Mutations in a nanobody directed at a BTB domain-containing protein

The target, a BTB domain-containing protein from Protostomia or possibly one domain of it, has this sequence: MDSENRVVLNVGGIRHETYKATLKKIPATRLSRLTEALGNYDPVLNEYFFDRHPGVFAQVLNYYRTGKLHYPTDVCGPLFEEELSFWGLDSNQVEPCCWMTYTQVSVRIN

The binder, a nanobody of 114 residues, starts from this sequence: QVQLVESGGGLVQAGGSLRLSCAASGSSISTKIMGWYRQAPGKQRELVAAIGSDGTTEYADSVKGRFTLSRDNAKNTVYLQMNSLKPEDTAVYYCNVLFSLGYWGQGTQVTVSS

Co-folded model of the target and the binder:
Amino acid sequence: MDSENRVVLNVGGIRHETYKATLKKIPATRLSRLTEALGNYDPVLNEYFFDRHPGVFAQVLNYYRTGKLHYPTDVCGPLFEEELSFWGLDSNQVEPCCWMTYTQVSVRIN
Amino acid sequence: QVQLVESGGGLVQAGGSLRLSCAASGSSISTKIMGWYRQAPGKQRELVAAIGSDGTTEYADSVKGRFTLSRDNAKNTVYLQMNSLKPEDTAVYYCNVLFSLGYWGQGTQVTVSS
């Protein structure tokens, strides 16, 4: 595997390294459209910074790696949804094994 | 934005059956994971069944084998067939998009008498 094709993503102060090709596996997402022209690229460190939740991002990155999106049990559902929206992902892709463990926060409409 | 209306609840004797409907309007639910929840007095709302866009279903252990969730995307509707009902199934039943930031409707009351 060509190691020159790696990218570093700093999410909430946690650094993740993966292949650029991995980020292309799910098109039309924030990570698949990543370019050095975006304002969050640091050319000295050669990394992208995102001020986002790193715990949810671990599941986001694994979705690109494995094709499977899992819900982390240590965050509430609304937080997870907001983070997915930022990355351009849809919770309708969450694996069935995680559906019954989803933690909800009720908001009453009246 | 989607609006969800639950119906089909009622009073039924133990061992009986009911079919609940969840009609959506305002936008399509065909790509959504849909869930049925229930809330008994003094208890937390719990997810009892969920159905994915491809028809994959998951059930809580307490209802597995007795409840069947289905969807009709042409009618923008999901259904919960409840068989072999027990008094412990007594609750207000709600539908919603799983992983929703949205709002809950009024629900539909199911009362199972012994």

The site is largely helical, comprising the target's Glu81, Ser91, Asn92, Pro96, Cys97, Trp99, Met100, Tyr102 and Thr103, along with loop residues Val94, Val107, Ile109 and Asn110. Numbering is sequential along each chain and follows no antibody scheme. All structures and binding outcomes here are computed rather than measured. Each variant is compared with the parent sequence, the best design up to that point.

The first variant is Ile33Met+Glu58Arg. In CDR1, Ile33 lies against the target's Asn92 and Trp99, while in CDR2, Glu58 rests on the target's Pro96, Trp99 and Met100. Computed against the parent sequence, the pair is negative for binding and is dropped. Both new residues keep the same partners, so the contacts do not explain the loss.

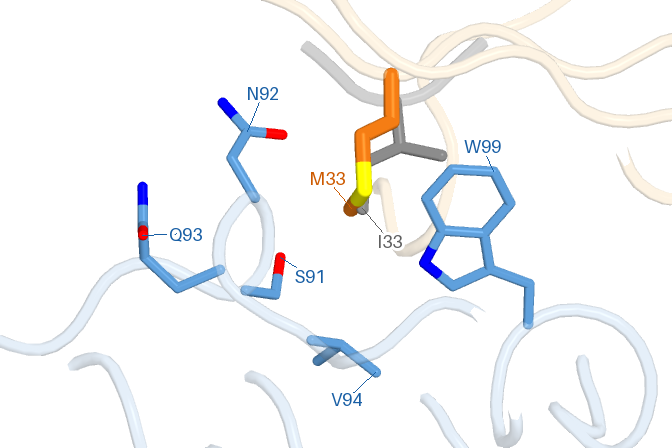
Ile33Met near the target's Asn92 and Trp99, with the old side chain gray, the new one orange and target residues blue. The close-ups each come from a single predicted structure, whose polar contacts are dashed; the description keeps to bonds found in a majority of the models.

Tyr59Ser changes a CDR2 residue that only grazes the target's Met100. For this variant, binding probably persists unchanged, and the parent stands. Serine is just as marginal a contact, suggesting that the aromatic ring contributes little.

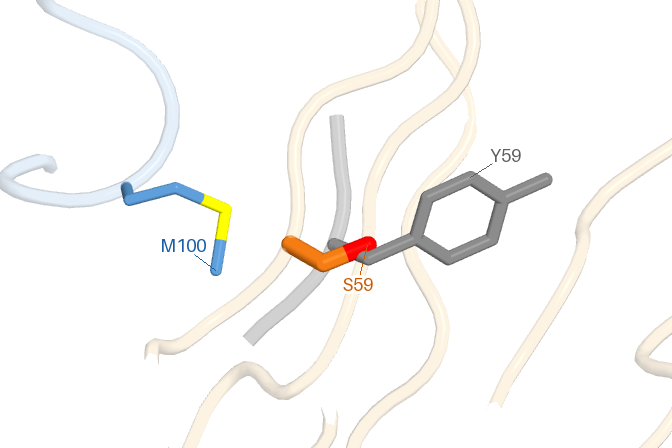
Tyr59Ser beside the target's Met100.

In Thr31Ser+Gly52Ile, the original CDR1 threonine forms a backbone hydrogen bond with the target's Asn92, and the CDR2 glycine skims the target's Trp99. Computationally, this variant binds far less favorably than the parent. Ser31 keeps the bond, Ile52 meets both target residues, and the binder's Leu98 and Phe99 gain the target's Tyr102 and Phe80, respectively. The branched isoleucine may fit poorly despite the added contact, though its effect is not isolated.

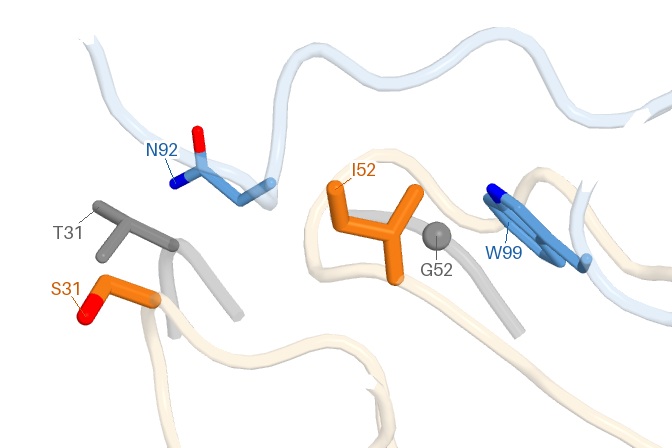
Thr31Ser+Gly52Ile with the target's Asn92 and Trp99.

Thr31Gly+Leu98Ile alters the same threonine and a CDR3 leucine that lies against the target's Trp99. The predicted consequence is strengthened binding, and this variant becomes the parent sequence. Gly31 hardly reaches Asn92, but the binder's Ile33 now has a backbone hydrogen bond to that residue. Ile98 stays on Trp99 and adds a backbone hydrogen bond with the target's Gln104. The loops may settle more favorably, although neither mutation can take the credit alone.

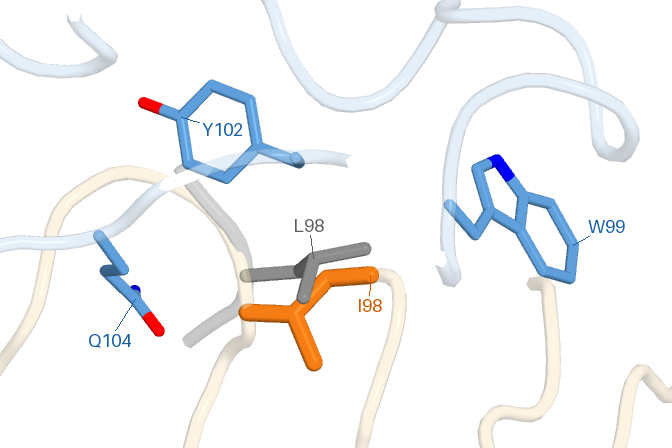
Leu98Ile among the target's Trp99, Tyr102 and Gln104.

Gly52Gln+Leu101Phe replaces the glycine near the target's Trp99 and a CDR3 leucine that, in the new parent, contacts the target's Ser106 and Val107. Should the binder carry both, its affinity is expected to fall steeply. Gln52 meets Trp99 and hydrogen-bonds to the target's Asn92 backbone, while Phe101 lies against the target's Pro78. The binder's Thr56 loses Trp99 and its Glu58 loses Met100. The new contacts apparently fail to repay some other cost of these larger side chains.

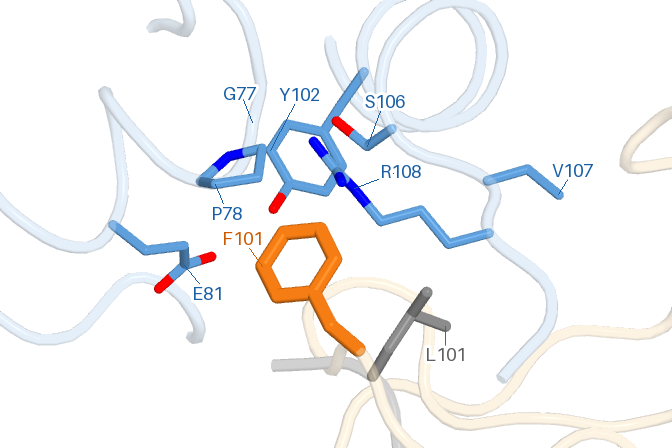
Leu101Phe with the target's Pro78, Ser106 and Val107.

Ile33Leu+Tyr59Trp alters the isoleucine that touches the target's Asn92 and Trp99, together with the tyrosine at the edge of the target's Met100. The computed outcome relative to the parent is negative for binding. Both positions keep their contacts, including the backbone bond to Asn92, but the binder's Phe99 parts from Trp99. Isoleucine's shape may matter at 33, although both of its replacements come with a second mutation.

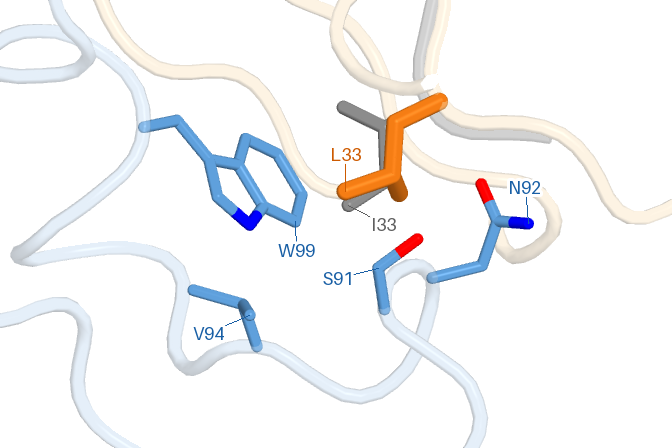
Ile33Leu near the target's Asn92 and Trp99.

Glu58Leu+Tyr103Phe changes the glutamate lying across the target's Pro96, Trp99 and Met100, and a CDR3 tyrosine with no lasting target contact. Binding probably stays as it is, so neither mutation is kept. Leu58 retains Pro96 and Trp99 but not Met100, and Phe103 remains uninvolved. This suggests that position 58 serves through nonpolar contact more than through charge.

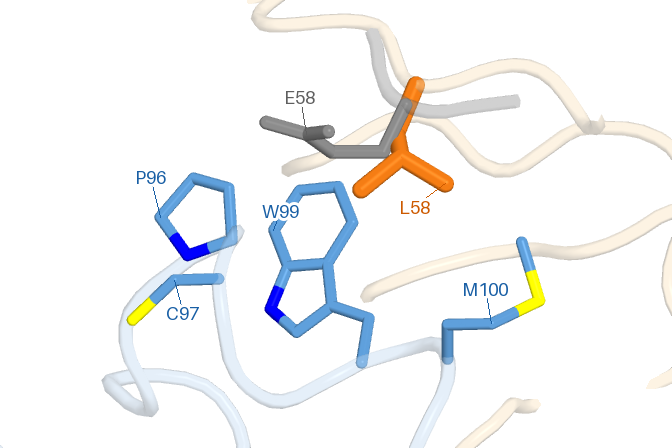
Glu58Leu with the target's Pro96, Trp99 and Met100.

Ser100Lys replaces a CDR3 serine that hydrogen-bonds to the target's Glu81 through both backbone and side chain. Computationally, the variant binds comparably to the parent, which is retained. Lysine keeps the backbone bond and lies alongside Glu81, perhaps compensating for the lost hydroxyl. The opposite charge brings no evident gain.

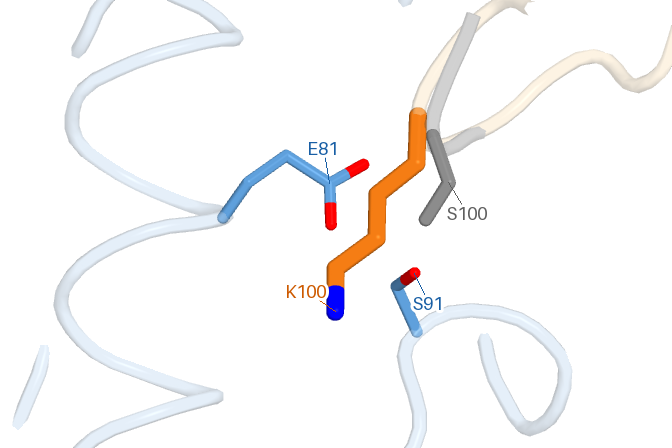
Ser100Lys near the target's Glu81 and Ser91.

Ala50Leu enlarges a CDR2 residue whose methyl group sits against the target's Trp99. The modelled consequence is weakened binding. Leucine still touches Trp99, but the binder shifts, its Glu58 losing the target's Pro96 and Met100 and its Phe99 losing Trp99. The space here seems too tight for leucine, however well its chemistry suits an indole ring.

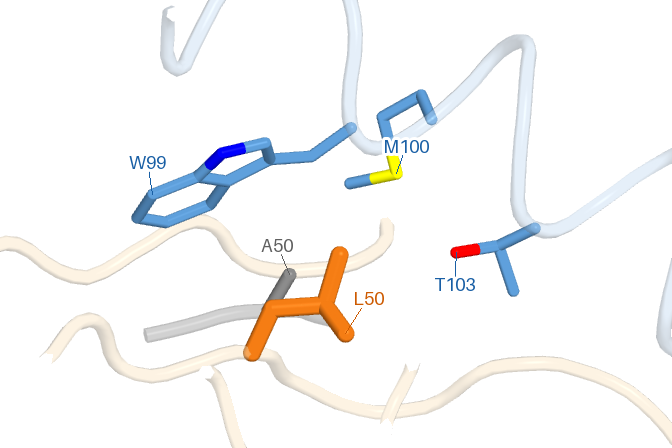
Ala50Leu with the target's Trp99, Met100 and Thr103.

Ile51Met alters the adjacent CDR2 residue, which only brushes the target's Trp99. With this mutation, affinity is expected to hold steady, and the parent remains. Methionine is equally peripheral, and the binder's Glu58 loses the target's Met100 at no apparent cost. Position 51 probably plays little direct part in recognition.

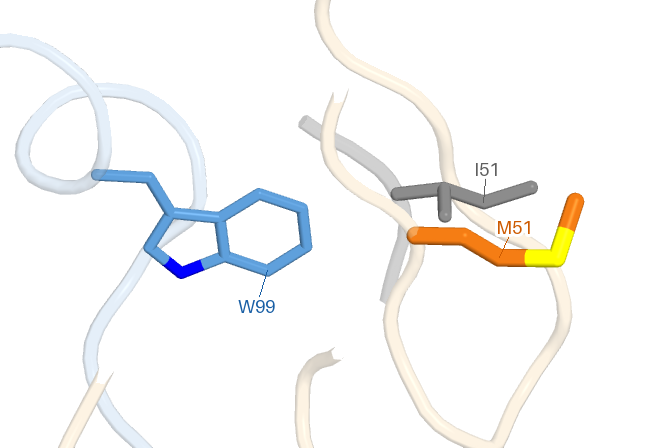
Ile51Met near the target's Trp99.

Ala50Glu puts an acid in place of the methyl group facing the target's Trp99. Computed against the parent, it is strongly negative for binding. No reliable bound arrangement emerges, so new contacts cannot be described. A plausible reason is that glutamate adds both bulk and a charge that is costly to bury against tryptophan.

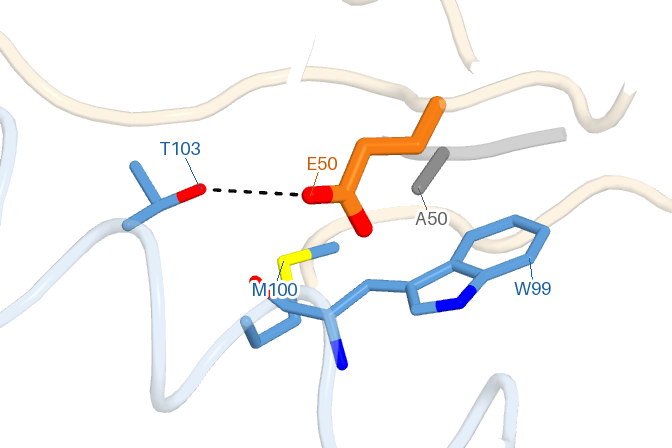
Ala50Glu with the target's Trp99, Met100 and Thr103.

Gly52Leu+Tyr103Trp changes the glycine bordering the target's Trp99 and the CDR3 tyrosine that has no regular partner. Binding probably deteriorates sharply. Leu52 meets Trp99, and Trp103 just reaches the target's Asn110. The backbone bond to the target's Asn92 passes from the binder's Ile33 to Gly31, while the binder's Leu101 gains Pro78 and its Glu58 loses Met100. Leucine may unsettle the fit around Trp99, but the added tryptophan could share the blame.

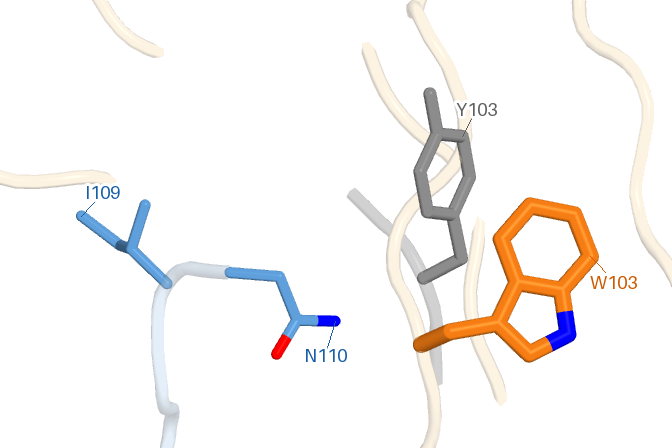
Tyr103Trp near the target's Ile109 and Asn110.

Glu58Tyr+Ser100Tyr replaces the glutamate over the target's Pro96, Trp99 and Met100, and the serine bonded to the target's Glu81. Computationally, this binder compares unfavorably with the parent. Tyr58 gives up Pro96, and Tyr100 loses the Glu81 bonds and merely grazes the target's Tyr102, although the binder's framework Trp104 gains the target's Asn110. Either loss could be responsible, since the tolerated Leu58 keeps Pro96 and the tolerated Lys100 keeps a bond to Glu81.

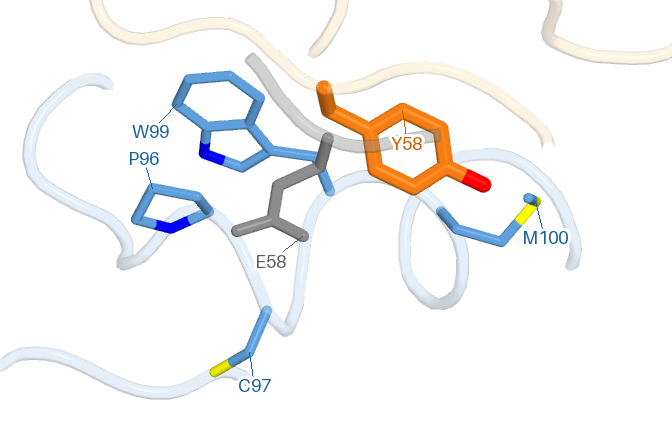
Glu58Tyr with the target's Pro96, Trp99 and Met100.

Phe99Leu+Leu101Gly shrinks two CDR3 side chains. The phenylalanine sits among the target's Ser91, Val94, Trp99 and Tyr102, and the leucine against the target's Ser106 and Val107. The predicted consequence is greatly weakened binding. Leu99 reaches only Ser91 and Tyr102, and Gly101 has no stable contact. Leucine probably underfills the space that the ring occupies, though glycine may also loosen the loop.

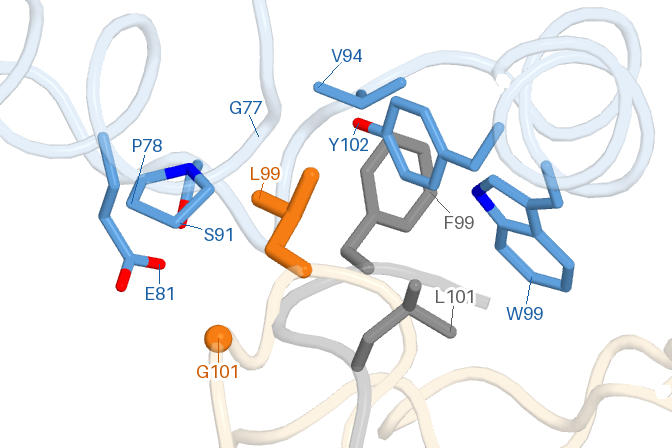
Phe99Leu+Leu101Gly with target residues including Ser91, Val94, Trp99 and Tyr102.

Leu101His+Tyr103Leu again replaces the leucine on the target's Ser106 and Val107, along with the unengaged CDR3 tyrosine. Should the binder carry this pair, its affinity is predicted to stay level, leaving the parent in place. His101 lies against the target's Glu81, and Leu103 finds no steady partner. Both positions appear adaptable, which makes Phe99Leu the likelier source of the preceding loss.

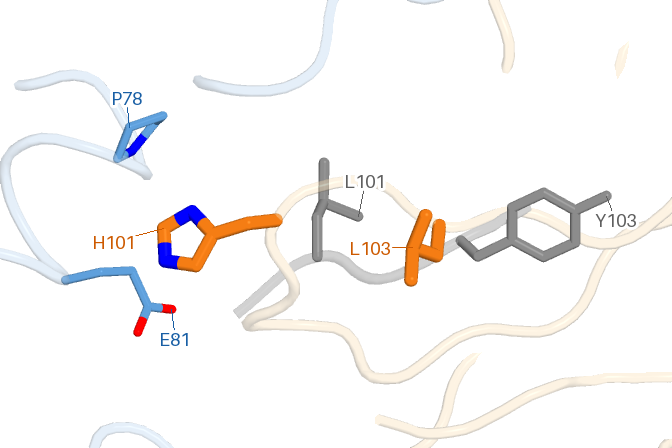
Leu101His+Tyr103Leu near the target's Pro78 and Glu81, with the old binder laid onto the new pose.

Lys32Tyr changes a CDR1 residue in contact with the target's Asn92. The computed outcome is flat for binding, and the mutation is not adopted. Tyrosine makes the same contact, so a positive charge seems unnecessary here.

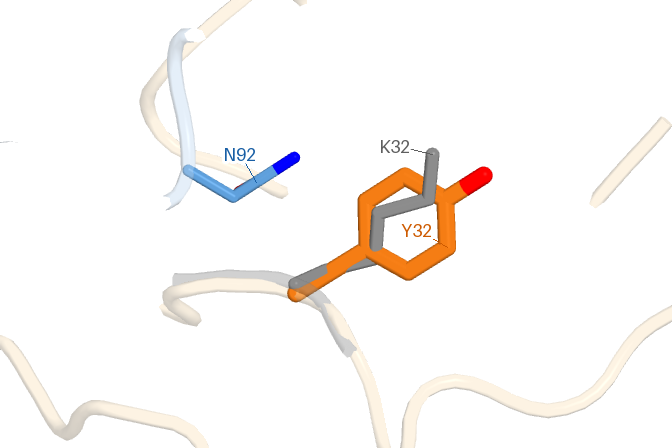
Lys32Tyr beside the target's Asn92.

Leu101Pro puts a rigid ring in place of the leucine touching the target's Ser106 and Val107. Binding probably remains about the same, and the parent is kept. Proline only skims the target's Gln104, while the binder's framework Tyr94 gains the target's Ile109. The leucine's contacts therefore look dispensable.

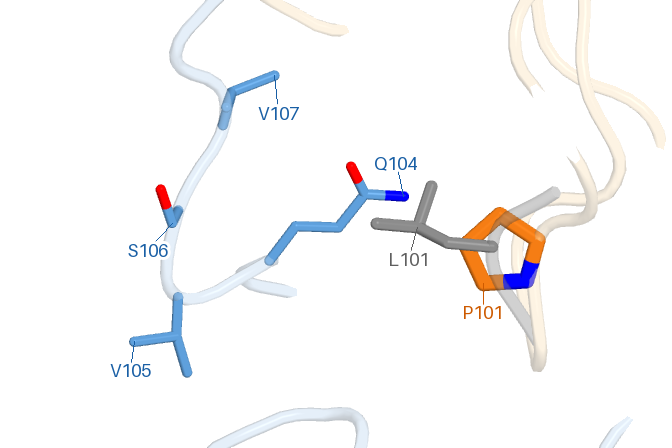
Leu101Pro with the target's Gln104, Val105, Ser106 and Val107.

Ala50Asp+Tyr59His alters the alanine against the target's Trp99 and the tyrosine near the target's Met100. Computationally, the variant binds much less favorably than the parent. Its placement on the target is too uncertain to assign contacts. Because position 59 tolerates serine and Ala50Glu alone has a similar effect, the acid at 50 is the probable cause.

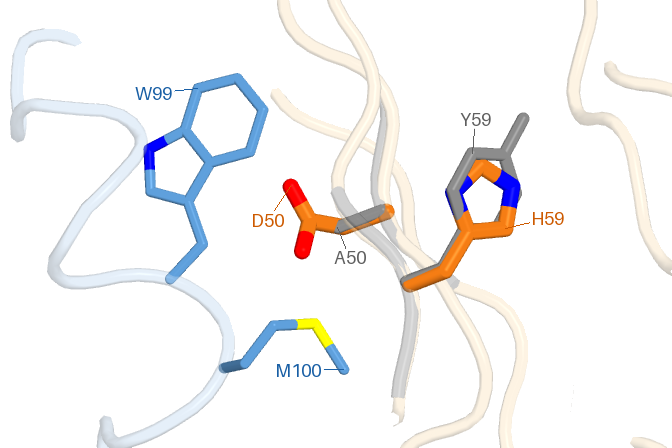
Ala50Asp+Tyr59His near the target's Trp99 and Met100, with the variant laid onto the earlier design's pose.

Gly52Asn adds a side chain where glycine scarcely reaches the target's Trp99. The predicted consequence is strengthened binding, and the variant becomes the parent sequence. Asn52 lies against Trp99, while the binder's Thr56 and Phe99 lose that residue and its Glu58 loses the target's Met100. A short, flat amide may suit this spot better than aliphatic isoleucine and leucine or the longer glutamine. Those also touch Trp99, however, and each comes with another mutation, so the contacts alone do not settle the reason.

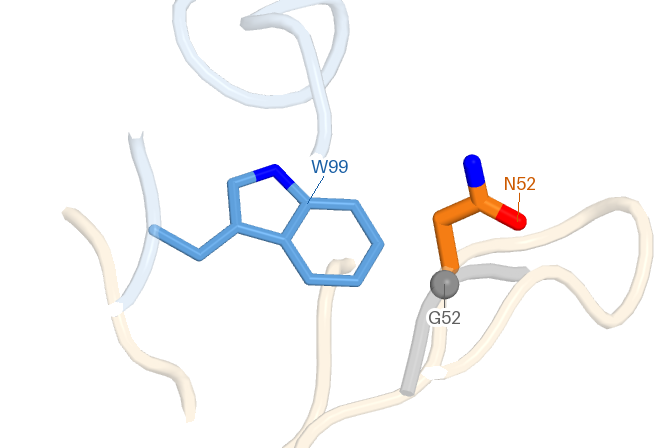
Gly52Asn beside the target's Trp99.

The best design overall is Thr31Gly+Leu98Ile+Gly52Asn, which has a confidently modelled interface and is predicted to bind better than the starting nanobody. Its sequence is: QVQLVESGGGLVQAGGSLRLSCAASGSSISGKIMGWYRQAPGKQRELVAAINSDGTTEYADSVKGRFTLSRDNAKNTVYLQMNSLKPEDTAVYYCNVIFSLGYWGQGTQVTVSS

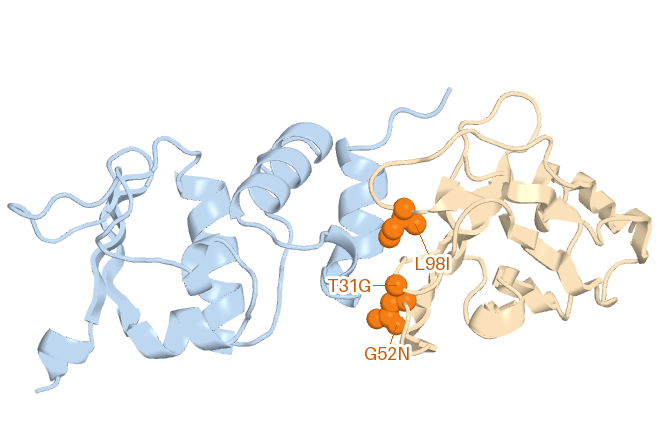
The whole final complex, with the target pale blue, the binder pale orange and the side chains that differ from the start as orange spheres.

The predictions favor a binder that closely surrounds the target's Trp99, using isoleucines at 33 and 98, a small uncharged residue at 50 and asparagine at 52. They also favor keeping the binder's aromatic Phe99 among the target's Glu81, Ser91, Val94 and Tyr102. Backbone hydrogen bonds join binder position 33 to the target's Asn92 and position 100, where serine or lysine serves, to the target's Glu81. Binder position 58 covers the target's Pro96 and Trp99 with either glutamate or leucine, and glycine at 31 accompanies Ile98 in the favored design. In the framework, the binder's Leu47 meets the target's Met100 and Thr103, and its Gln44 meets Ile109, though neither is tested by mutation.

Binder positions 32, 51, 59, 101 and 103 accept some substitutions without predicted gain. The clearest things to avoid are bulk or negative charge at 50. On the weaker evidence of paired mutations, the predictions also disfavor isoleucine, leucine or glutamine at 52, replacing Ile33, shrinking Phe99, and giving up the hydrogen bonding to the target's Glu81.